# Designing a minibinder against RecX

The target is the regulatory protein RecX from a Clostridiaceae bacterium.

Target sequence: MKKISSDLKVEGLSDEERALRRRLQDARSEAISFLGLAKKPSGRVAQRLRDEGYDDDIVREVVRELADEGYLDDLAIARRQARQRRGRQAESHFALRQRLLQSGLAHDAVDTALDETLTDRELARDLLDTRFTPELKHLRAADTPPAEKRRLFMRIARLLGSRGFDSELIEELLRRH

Starting binder: MEELSEDEIWKTMVAFVAAIGYMAYLYNQLKNSGNEDGAEEVLEKLKKYQPEFLQFMEEVYDE

Predicted structure:
Amino acid sequence: MKKISSDLKVEGLSDEERALRRRLQDARSEAISFLGLAKKPSGRVAQRLRDEGYDDDIVREVVRELADEGYLDDLAIARRQARQRRGRQAESHFALRQRLLQSGLAHDAVDTALDETLTDRELARDLLDTRFTPELKHLRAADTPPAEKRRLFMRIARLLGSRGFDSELIEELLRRH
Amino acid sequence: MEELSEDEIWKTMVAFVAAIGYMAYLYNQLKNSGNEDGAEEVLEKLKKYQPEFLQFMEEVYDE
């Protein structure tokens, strides 16, 4: 048997292992250079490394190492983004989740950040109260013509829909009469 | 003429308008991300959905 080969691997790295360590070191250096002084979504770093030709195993390991060392902090980014999407800027959890995942943030970081934020009902109410106060006053006025009320409802519902709120919630918040 | 209740009419209007709003948002997001095939799919759905909304409004309000 090849006990001598086993001993050499214990005391030193094989040529294959040394090549792997060098590629990991090169990929790591590329990722840190790409980051500079900024925090970026881990998926953006992963994409940069894939674009540079590193295979998936190397990309995954480097991203994991940088996250463990604090160079990547998807949760902090997700929390900041979720905090900013309130009031006039509110979005549903569905829309915000899609946008944050598309930016390259990790699924678990996005879900954690959303669990910590206001519910869709609270966000939609906040948006309604901060963005549409004059329209709501008109909707409640007894002398507002029915056609004008319909147009105001539709304008509000369209904006809420564009922020990803579902129609049942929108209907409930705008309650007809 | 359709004989929906006033509440049913209102809920249907909200559903149409909210869906149209979201489809327009989604189209822009897919376009901006470079997903032309996805954006075109959404646009085709929007093109079909808006006439359905207009037909509904005409049936309900005799227009």
């Amino acid at each position: 048997m090849k006990k001598i080969s086993s001993d050499l691997k214990v005391e030193g790295l094989s040529d294959e292992e040394r090549a792997l360590r060098r590629r990991l070191q090169d990929a790591r250096s590329e990722a840190i250079s790409f980051l500079g002084l900024a925090k970026k979504p881990s998926g953006r770093v992963a994409q940069r490394l894939r674009d540079e030709g590193y295979d998936d195993d190397i990309v995954r390991e480097v991203v994991r190492e940088l996250a463990d060392e604090g160079y990547l902090d998807d949760l902090a980014i997700a929390r900041r983004q979720a905090r900013q999407r309130r009031g006039r800027q509110a979005e549903s959890h569905f829309a915000l989740r899609q946008r944050l995942l598309q930016s390259g943030l990790a699924h678990d970081a996005v879900d954690t950040a959303l669990d910590e934020t206001l519910t869709d009902r609270e966000l939609a109410r906040d948006l309604l109260d901060t963005r549409f106060t004059p329209e709501l006053k008109h909707l409640r006025a007894a002398d507002t013509p029915p056609a004008e009320k319909r147009r105001l409802f539709m304008r509000i519902a369209r904006l809420l829909g564009s922020r990803g709120f579902d129609s049942e919630l929108i209907e409930e918040l705008l309650r007809r009469h | 003429m359709e004989e929906l209740s006033e509440d049913e009419i209102w809920k249907t209007m909200v559903a149409f308008v909210a869906a149209i709003g979201y489809m327009a948002y989604l189209y822009n997001q897919l376009k901006n991300s470079g997903n032309e095939d996805g954006a075109e799919e959404v646009l085709e759905k929007l093109k079909k959905y808006q006439p359905e909304f207009l037909q509904f409004m005409e049936e309900v309000y005799d227009e």

Every structure and binding outcome here is a computed prediction, with no affinity measurement behind it.

## Candidate 1

Changing the binder's Ala15 to Gly, Ile20 to Leu and Phe53 to Pro probably makes binding far looser than in the starting design, our parent sequence. Ala15 and Ile20, on the first helix, graze the target's Ser167 and Arg158, while Phe53, on the second, rests on its Met154. The variant has no reliable pose. Glycine and proline both tend to destabilize helices, so the fold may suffer.

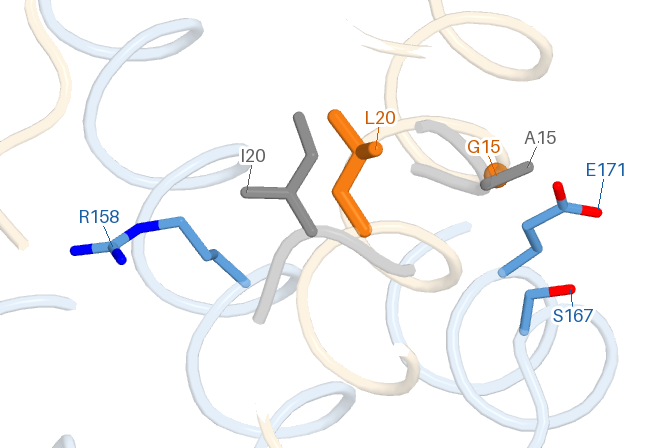
Ala15 to Gly and Ile20 to Leu near Arg158, Ser167 and Glu171, with old side chains gray, new ones orange and target residues blue. Dashes in these pictures mark polar contacts in a single prediction; the description keeps to bonds found in a majority of the models.

## Candidate 2

With Ala15 to Ser and Val17 to Asp, the binder is predicted to underperform the parent sequence. Val17 sits against the target's Met154, Ala157 and Arg158, and no dependable pose emerges after the changes. Burying a charge beside methionine and alanine is plausibly costly, even with an arginine nearby.

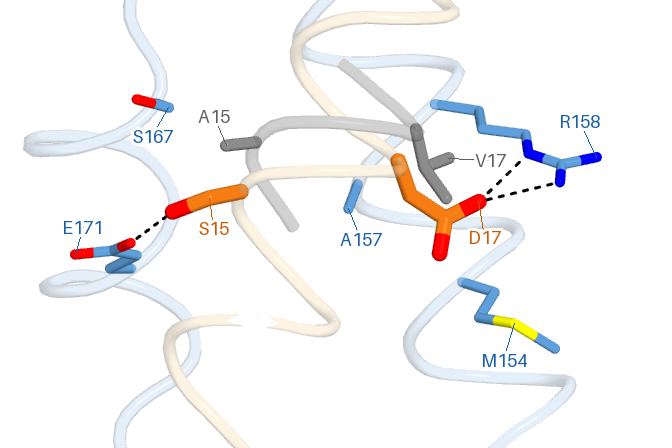
Val17 to Asp and Ala15 to Ser, with the target's Met154, Ala157, Arg158 and Ser167.

## Candidate 3

Introduced alone, Ser33 to Glu produces a predicted loss in binding. Ser33, far along the first helix, hydrogen-bonds to the target's Gln102. The longer, charged glutamate may be unable to reproduce that bond, though the new pose is too uncertain to tell.

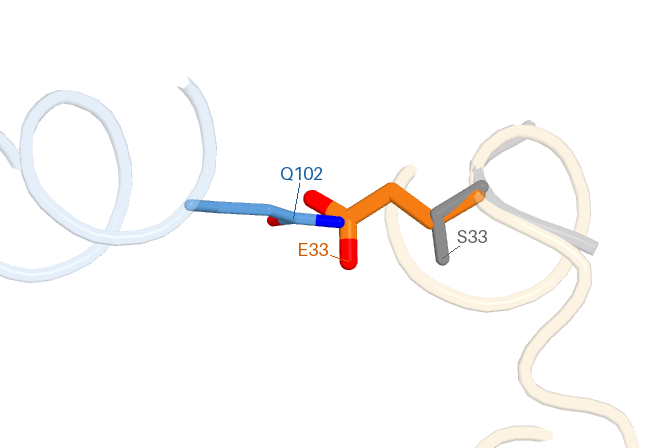
Ser33 to Glu beside the target's Gln102, with the variant laid onto the earlier design's pose.

## Candidate 4

Glu6 to Arg, Lys11 to Leu and Gly21 to Leu together probably loosen binding. Glu6 has no stable partner, Lys11 lies against the target's Glu171, and Gly21 skims its Arg158, Gly161 and Ser162. The variant cannot be placed with confidence. Losing a positive charge beside Glu171 could hurt, as could crowding at position 21.

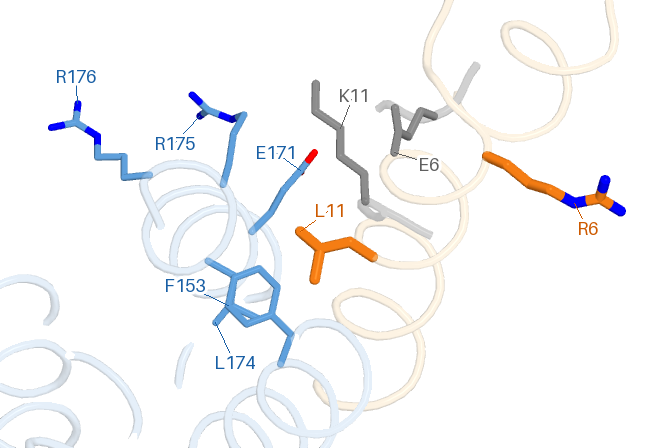
Lys11 to Leu and Glu6 to Arg, with the target's Phe153, Glu171 and Arg175.

## Candidate 5

The pair Glu3 to Gly and Val14 to Ile is predicted to outperform the parent sequence. Position 3, in a loop, has no lasting target contact either way. Ile14 keeps valine's contacts with the target's Ile170 and Glu171 and also reaches Ala157, suggesting that its extra carbon fills a nonpolar gap. The binder's Asp7 gains a salt bridge to the target's Arg175, while Trp10 loses touch with Arg176. Both changes carry forward.

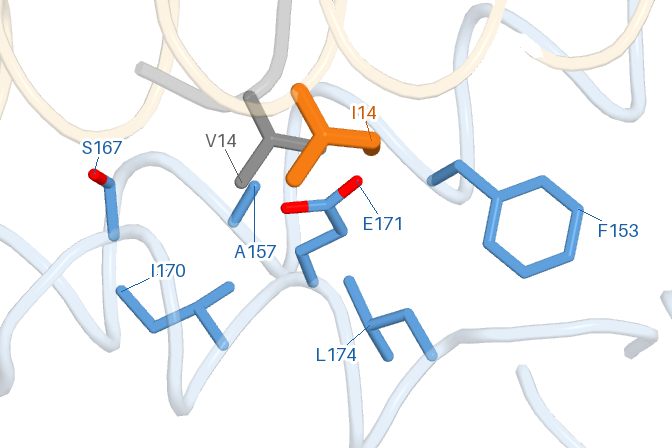
Val14 to Ile among the target's Ala157, Ile170 and Glu171.

## Candidate 6

Introducing Val17 to Ser, Ala18 to Asn and Ile20 to Gln produces a large predicted loss in binding. The original residues meet the target around Met154, Ala157, Arg158 and Ser167, and the variant finds no convincing pose. Making this much of the helix polar at once may be too costly, but the individual effects cannot be separated.

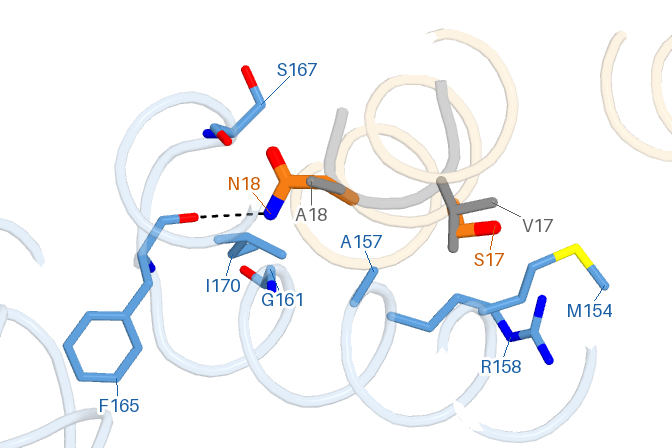
Ala18 to Asn and Val17 to Ser, with the target's Met154, Ala157, Arg158 and Ser167.

## Candidate 7

Trp10 to Phe probably tightens binding. In the current parent sequence, the tryptophan leans only on the target's Phe153. Phenylalanine keeps that aromatic contact and adds Glu171 and Arg175, so the smaller ring seems to settle more closely against the target's helices. This change is kept.

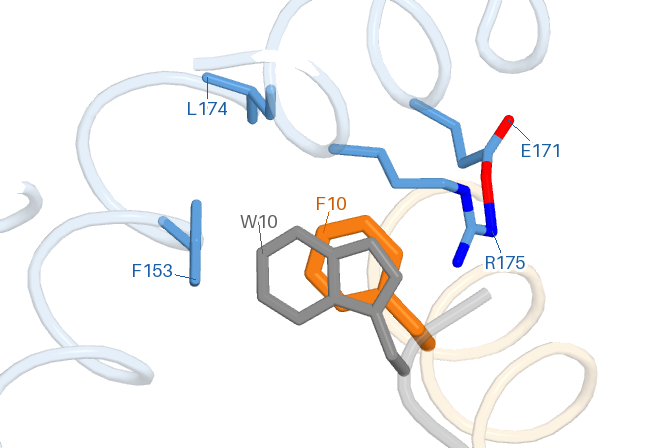
Trp10 to Phe, with the target's Phe153, Glu171, Leu174 and Arg175.

## Candidate 8

A binder carrying Tyr22 to Met and Phe53 to Leu is expected to trail the parent sequence. Tyr22 spans the target's Phe94 and Gly164, whereas methionine retains only Gly164. Leu53 just brushes the target's Met154, where phenylalanine sat firmly. New contacts from the binder's Phe10, Met13 and Tyr25 apparently do not compensate.

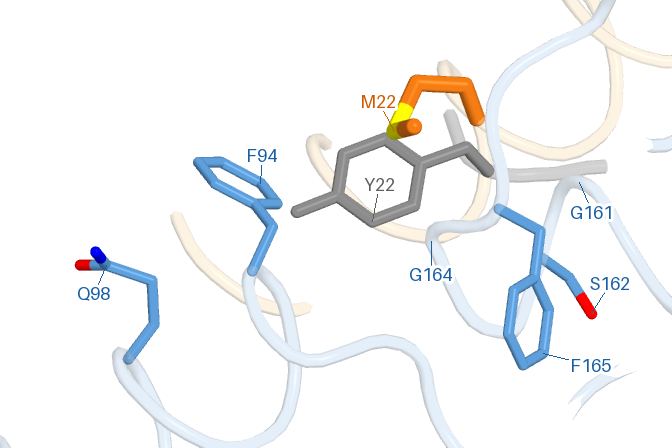
Tyr22 to Met near the target's Phe94 and Gly164.

## Candidate 9

Applied to the parent sequence, Phe10 to Tyr and Ile14 to Val bring a steep drop in predicted binding. These neighbors on the helix cover the target's Phe153, Ala157, Ile170 and Arg175, among others, and the variant has no trustworthy pose. Tyrosine's hydroxyl may be hard to accommodate, and valine probably fills less of the nonpolar patch.

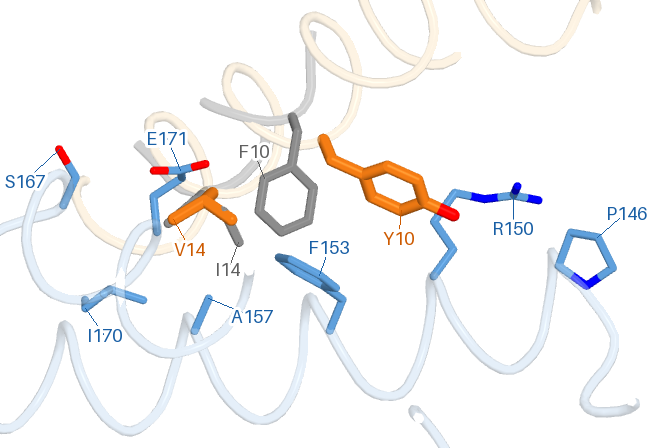
Ile14 to Val and Phe10 to Tyr, with the target's Phe153, Ala157, Ile170 and Glu171.

## Candidate 10

Lys11 to Thr with Tyr22 to His probably binds much more loosely. Thr11 stays against the target's Glu171 and adds a hydrogen bond to Arg175, but gives up the positive charge. His22 loses the target's Phe94 and only skims Gly161, Ser162 and Gly164. Either loss could outweigh the new bond.

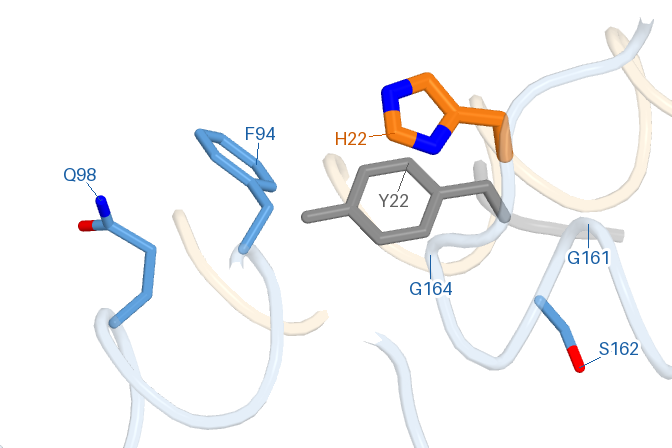
Tyr22 to His, with the target's Phe94, Gly161, Ser162 and Gly164.

## Candidate 11

Ala18 to Met and Ala24 to His leave the binder well behind the parent sequence in predicted binding. Ala18 nestles against the target's Ser167, and Ala24 lightly touches Arg158. No clear pose results, perhaps because larger side chains hold the helix away from the target.

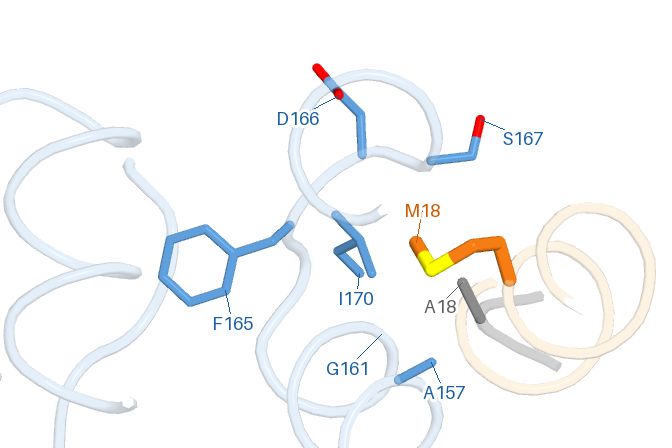
Ala18 to Met near the target's Ala157, Gly161, Ser167 and Ile170.

## Candidate 12

Introducing Val17 to Ser and Gln29 to Lys produces a predicted gain in binding. Ser17 keeps the target's Met154 and Ala157 but lets go of Arg158, and Lys29 makes glancing new contact with Gln98 and Gln102. The binder's Phe10 now reaches the target's Leu174, and Met13 meets Arg150 and Phe153, so the helix may seat more snugly. Ser17 also appeared in candidate 6, which suggests that its companions there were the problem. Both changes join the parent sequence.

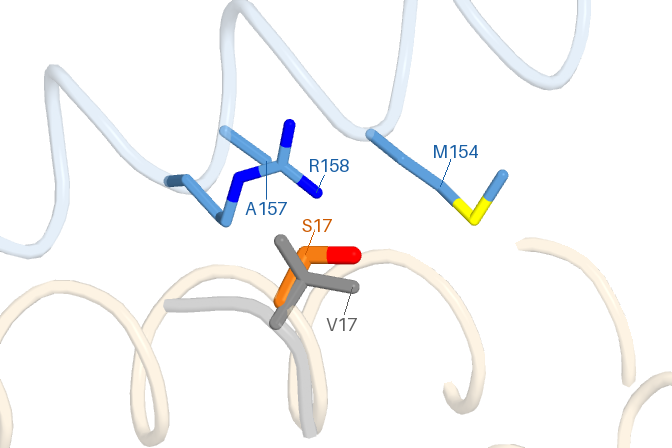
Val17 to Ser, with the target's Met154, Ala157 and Arg158.

## Candidate 13

Phe10 to Leu and Ser17 to Ala probably make binding far weaker. Leu10 holds only the target's Phe153, giving up Glu171, Leu174 and Arg175. Ala17 keeps Met154 but loses Ala157, and the binder's Ile14 shifts from Ala157 to Leu174. Leucine appears to lack the breadth of the flat ring, though both changes cost contacts.

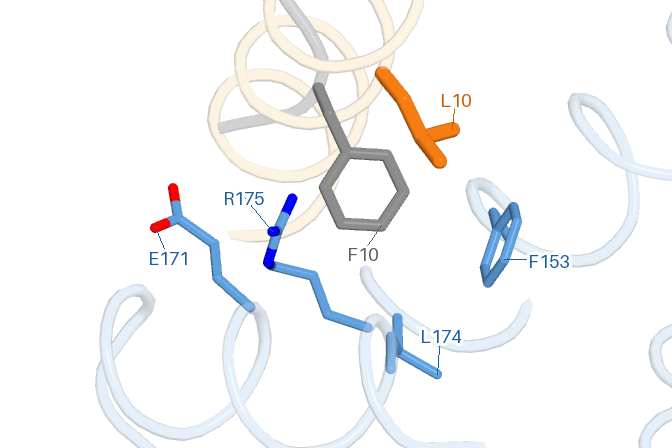
Phe10 to Leu, with the target's Phe153, Glu171, Leu174 and Arg175.

## Candidate 14

The combination of Lys11 to Glu, Gly21 to Asp and Glu63 to Leu is predicted to underperform the parent sequence. The binder docks differently, with Glu11 leaving the target's Glu171 to lie against Phe153 and form a salt bridge with Arg175. Asp21 loses glycine's light contacts, and the terminal residue 63 stays unengaged. Repulsion from Glu171 may drive the shift.

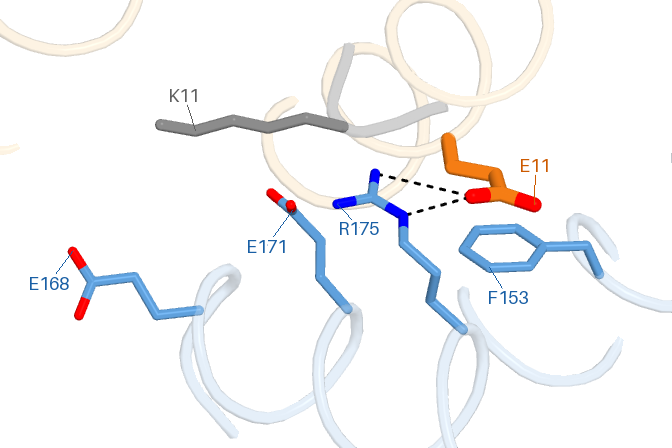
Lys11 to Glu among the target's Phe153, Glu168, Glu171 and Arg175.

## Candidate 15

Asp7 to Glu, Tyr22 to Arg and Tyr25 to Phe together lower predicted binding. Asp7 grips the target's Arg175 through a salt bridge and a backbone hydrogen bond, while Glu7 hardly reaches it, so the right charge seems insufficient. Arg22 trades the target's Phe94 and Gly164 for Gly161. Phe25 keeps Ser162 and picks up Phe94 and Ala95, without rescuing the candidate.

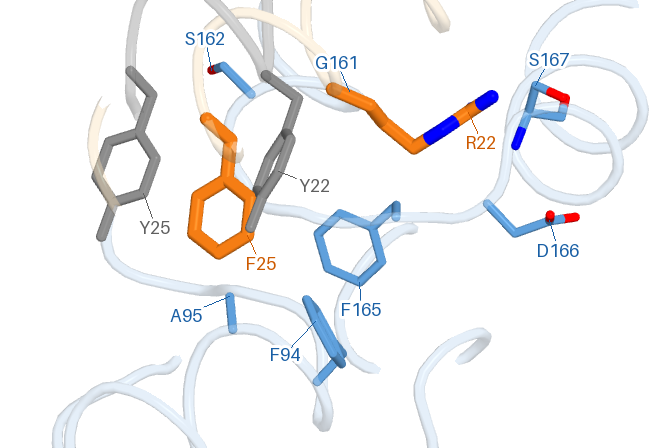
Tyr22 to Arg and Tyr25 to Phe, with the target's Phe94, Ala95, Gly161 and Ser162.

## Candidate 16

With Asp7 to Tyr, Ser17 to Leu and Tyr25 to Trp, binding is probably far looser. Tyr7 abandons the target's Arg175 for a hydrogen bond to Glu171. Leu17 touches the same residues as serine, and Trp25 adds the target's Ala95. Meanwhile, the binder's Met13 loses Phe153 and Tyr22 loses Gly164, hinting that added bulk compounds the loss of the salt bridge.

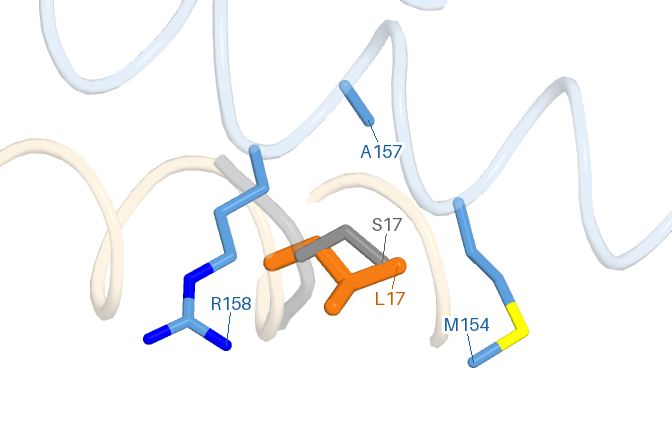
Ser17 to Leu against the target's Met154, Ala157 and Arg158.

## Candidate 17

Ile14 to Val with Tyr22 to Ser is expected to fall short of the parent sequence. Val14 keeps the target's Ile170 and Glu171 but no longer reaches Ala157. Ser22 merely grazes Gly161 and Ser162, leaving Phe94 and Gly164 behind. Both smaller side chains plausibly leave gaps.

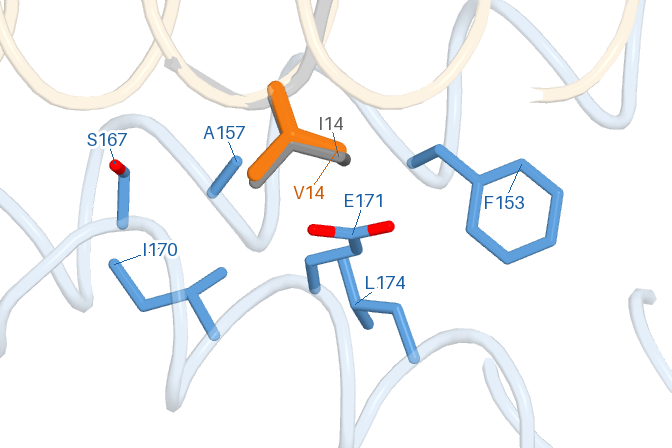
Ile14 to Val, with the target's Ala157, Ile170 and Glu171.

## Candidate 18

Introducing Asp7 to Asn, Met57 to Phe and Tyr61 to Gly produces a predicted loss in binding. Asn7 still hydrogen-bonds to the target's Arg175 but cannot form a salt bridge. On the second helix, Phe57 preserves methionine's contact with the target's Met154, while Gly61 gives up Arg150. The missing charge and the missing ring are both likely costs.

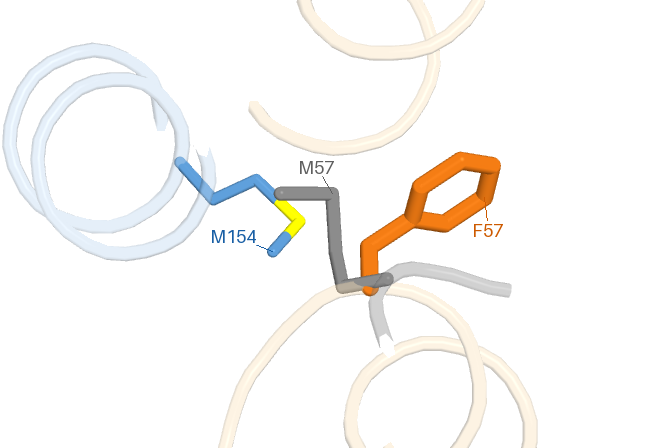
Met57 to Phe beside the target's Met154, with the old binder laid onto the new pose.

## Candidate 19

Phe16 to Tyr, Tyr25 to His and Phe53 to Leu probably tighten binding. Position 16 has no steady partner before or after, His25 stays on the target's Ser162, and Leu53 stays on Met154, more firmly than in candidate 8. The binder's Tyr22 loses Gly164. These contacts do not explain the gain. All three changes are kept.

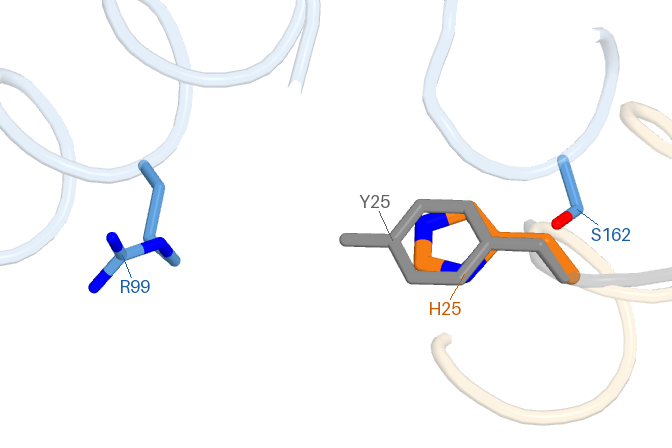
Tyr25 to His near the target's Arg99 and Ser162.

## The final design

Candidate 19 is the best design overall, predicted to bind far better than the start, with a confidently modelled interface. It carries Gly3, Phe10, Ile14, Tyr16, Ser17, His25, Lys29 and Leu53.

Final sequence: MEGLSEDEIFKTMIAYSAAIGYMAHLYNKLKNSGNEDGAEEVLEKLKKYQPELLQFMEEVYDE

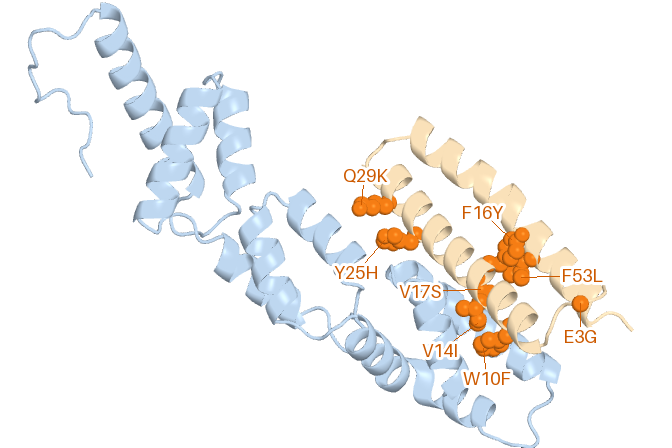
The final complex, with the target pale blue, the binder pale orange and side chains that differ from the start as orange spheres.

## What RecX wants from a binder

The predictions favor a closely fitted first helix over the target's Phe153, Met154, Ala157, Ile170 and Leu174. Phenylalanine at binder position 10 has the clearest support, having been tested alone. Isoleucine at 14 and methionine at 13 extend the nonpolar packing, while small residues, Ser17 and Ala18, appear to let the helix sit close.

At the edge, the models favor Asp7 paired with the target's Arg175 and Lys11 beside its Glu171. The binder's His25 rests on Ser162, and its second helix covers Met154 and Arg150 with Leu53, Met57 and Tyr61. Tyr22 is worth keeping, since every candidate replacing it fared worse, although it has no firm contact in the final model.

The predictions argue against acidic residues at binder positions 11, 17, 21 and 33, bulk at 17, 18 and 21, and glycine or proline substitutions within the helices. Apart from position 33, these warnings come from combined changes, so they remain inferences.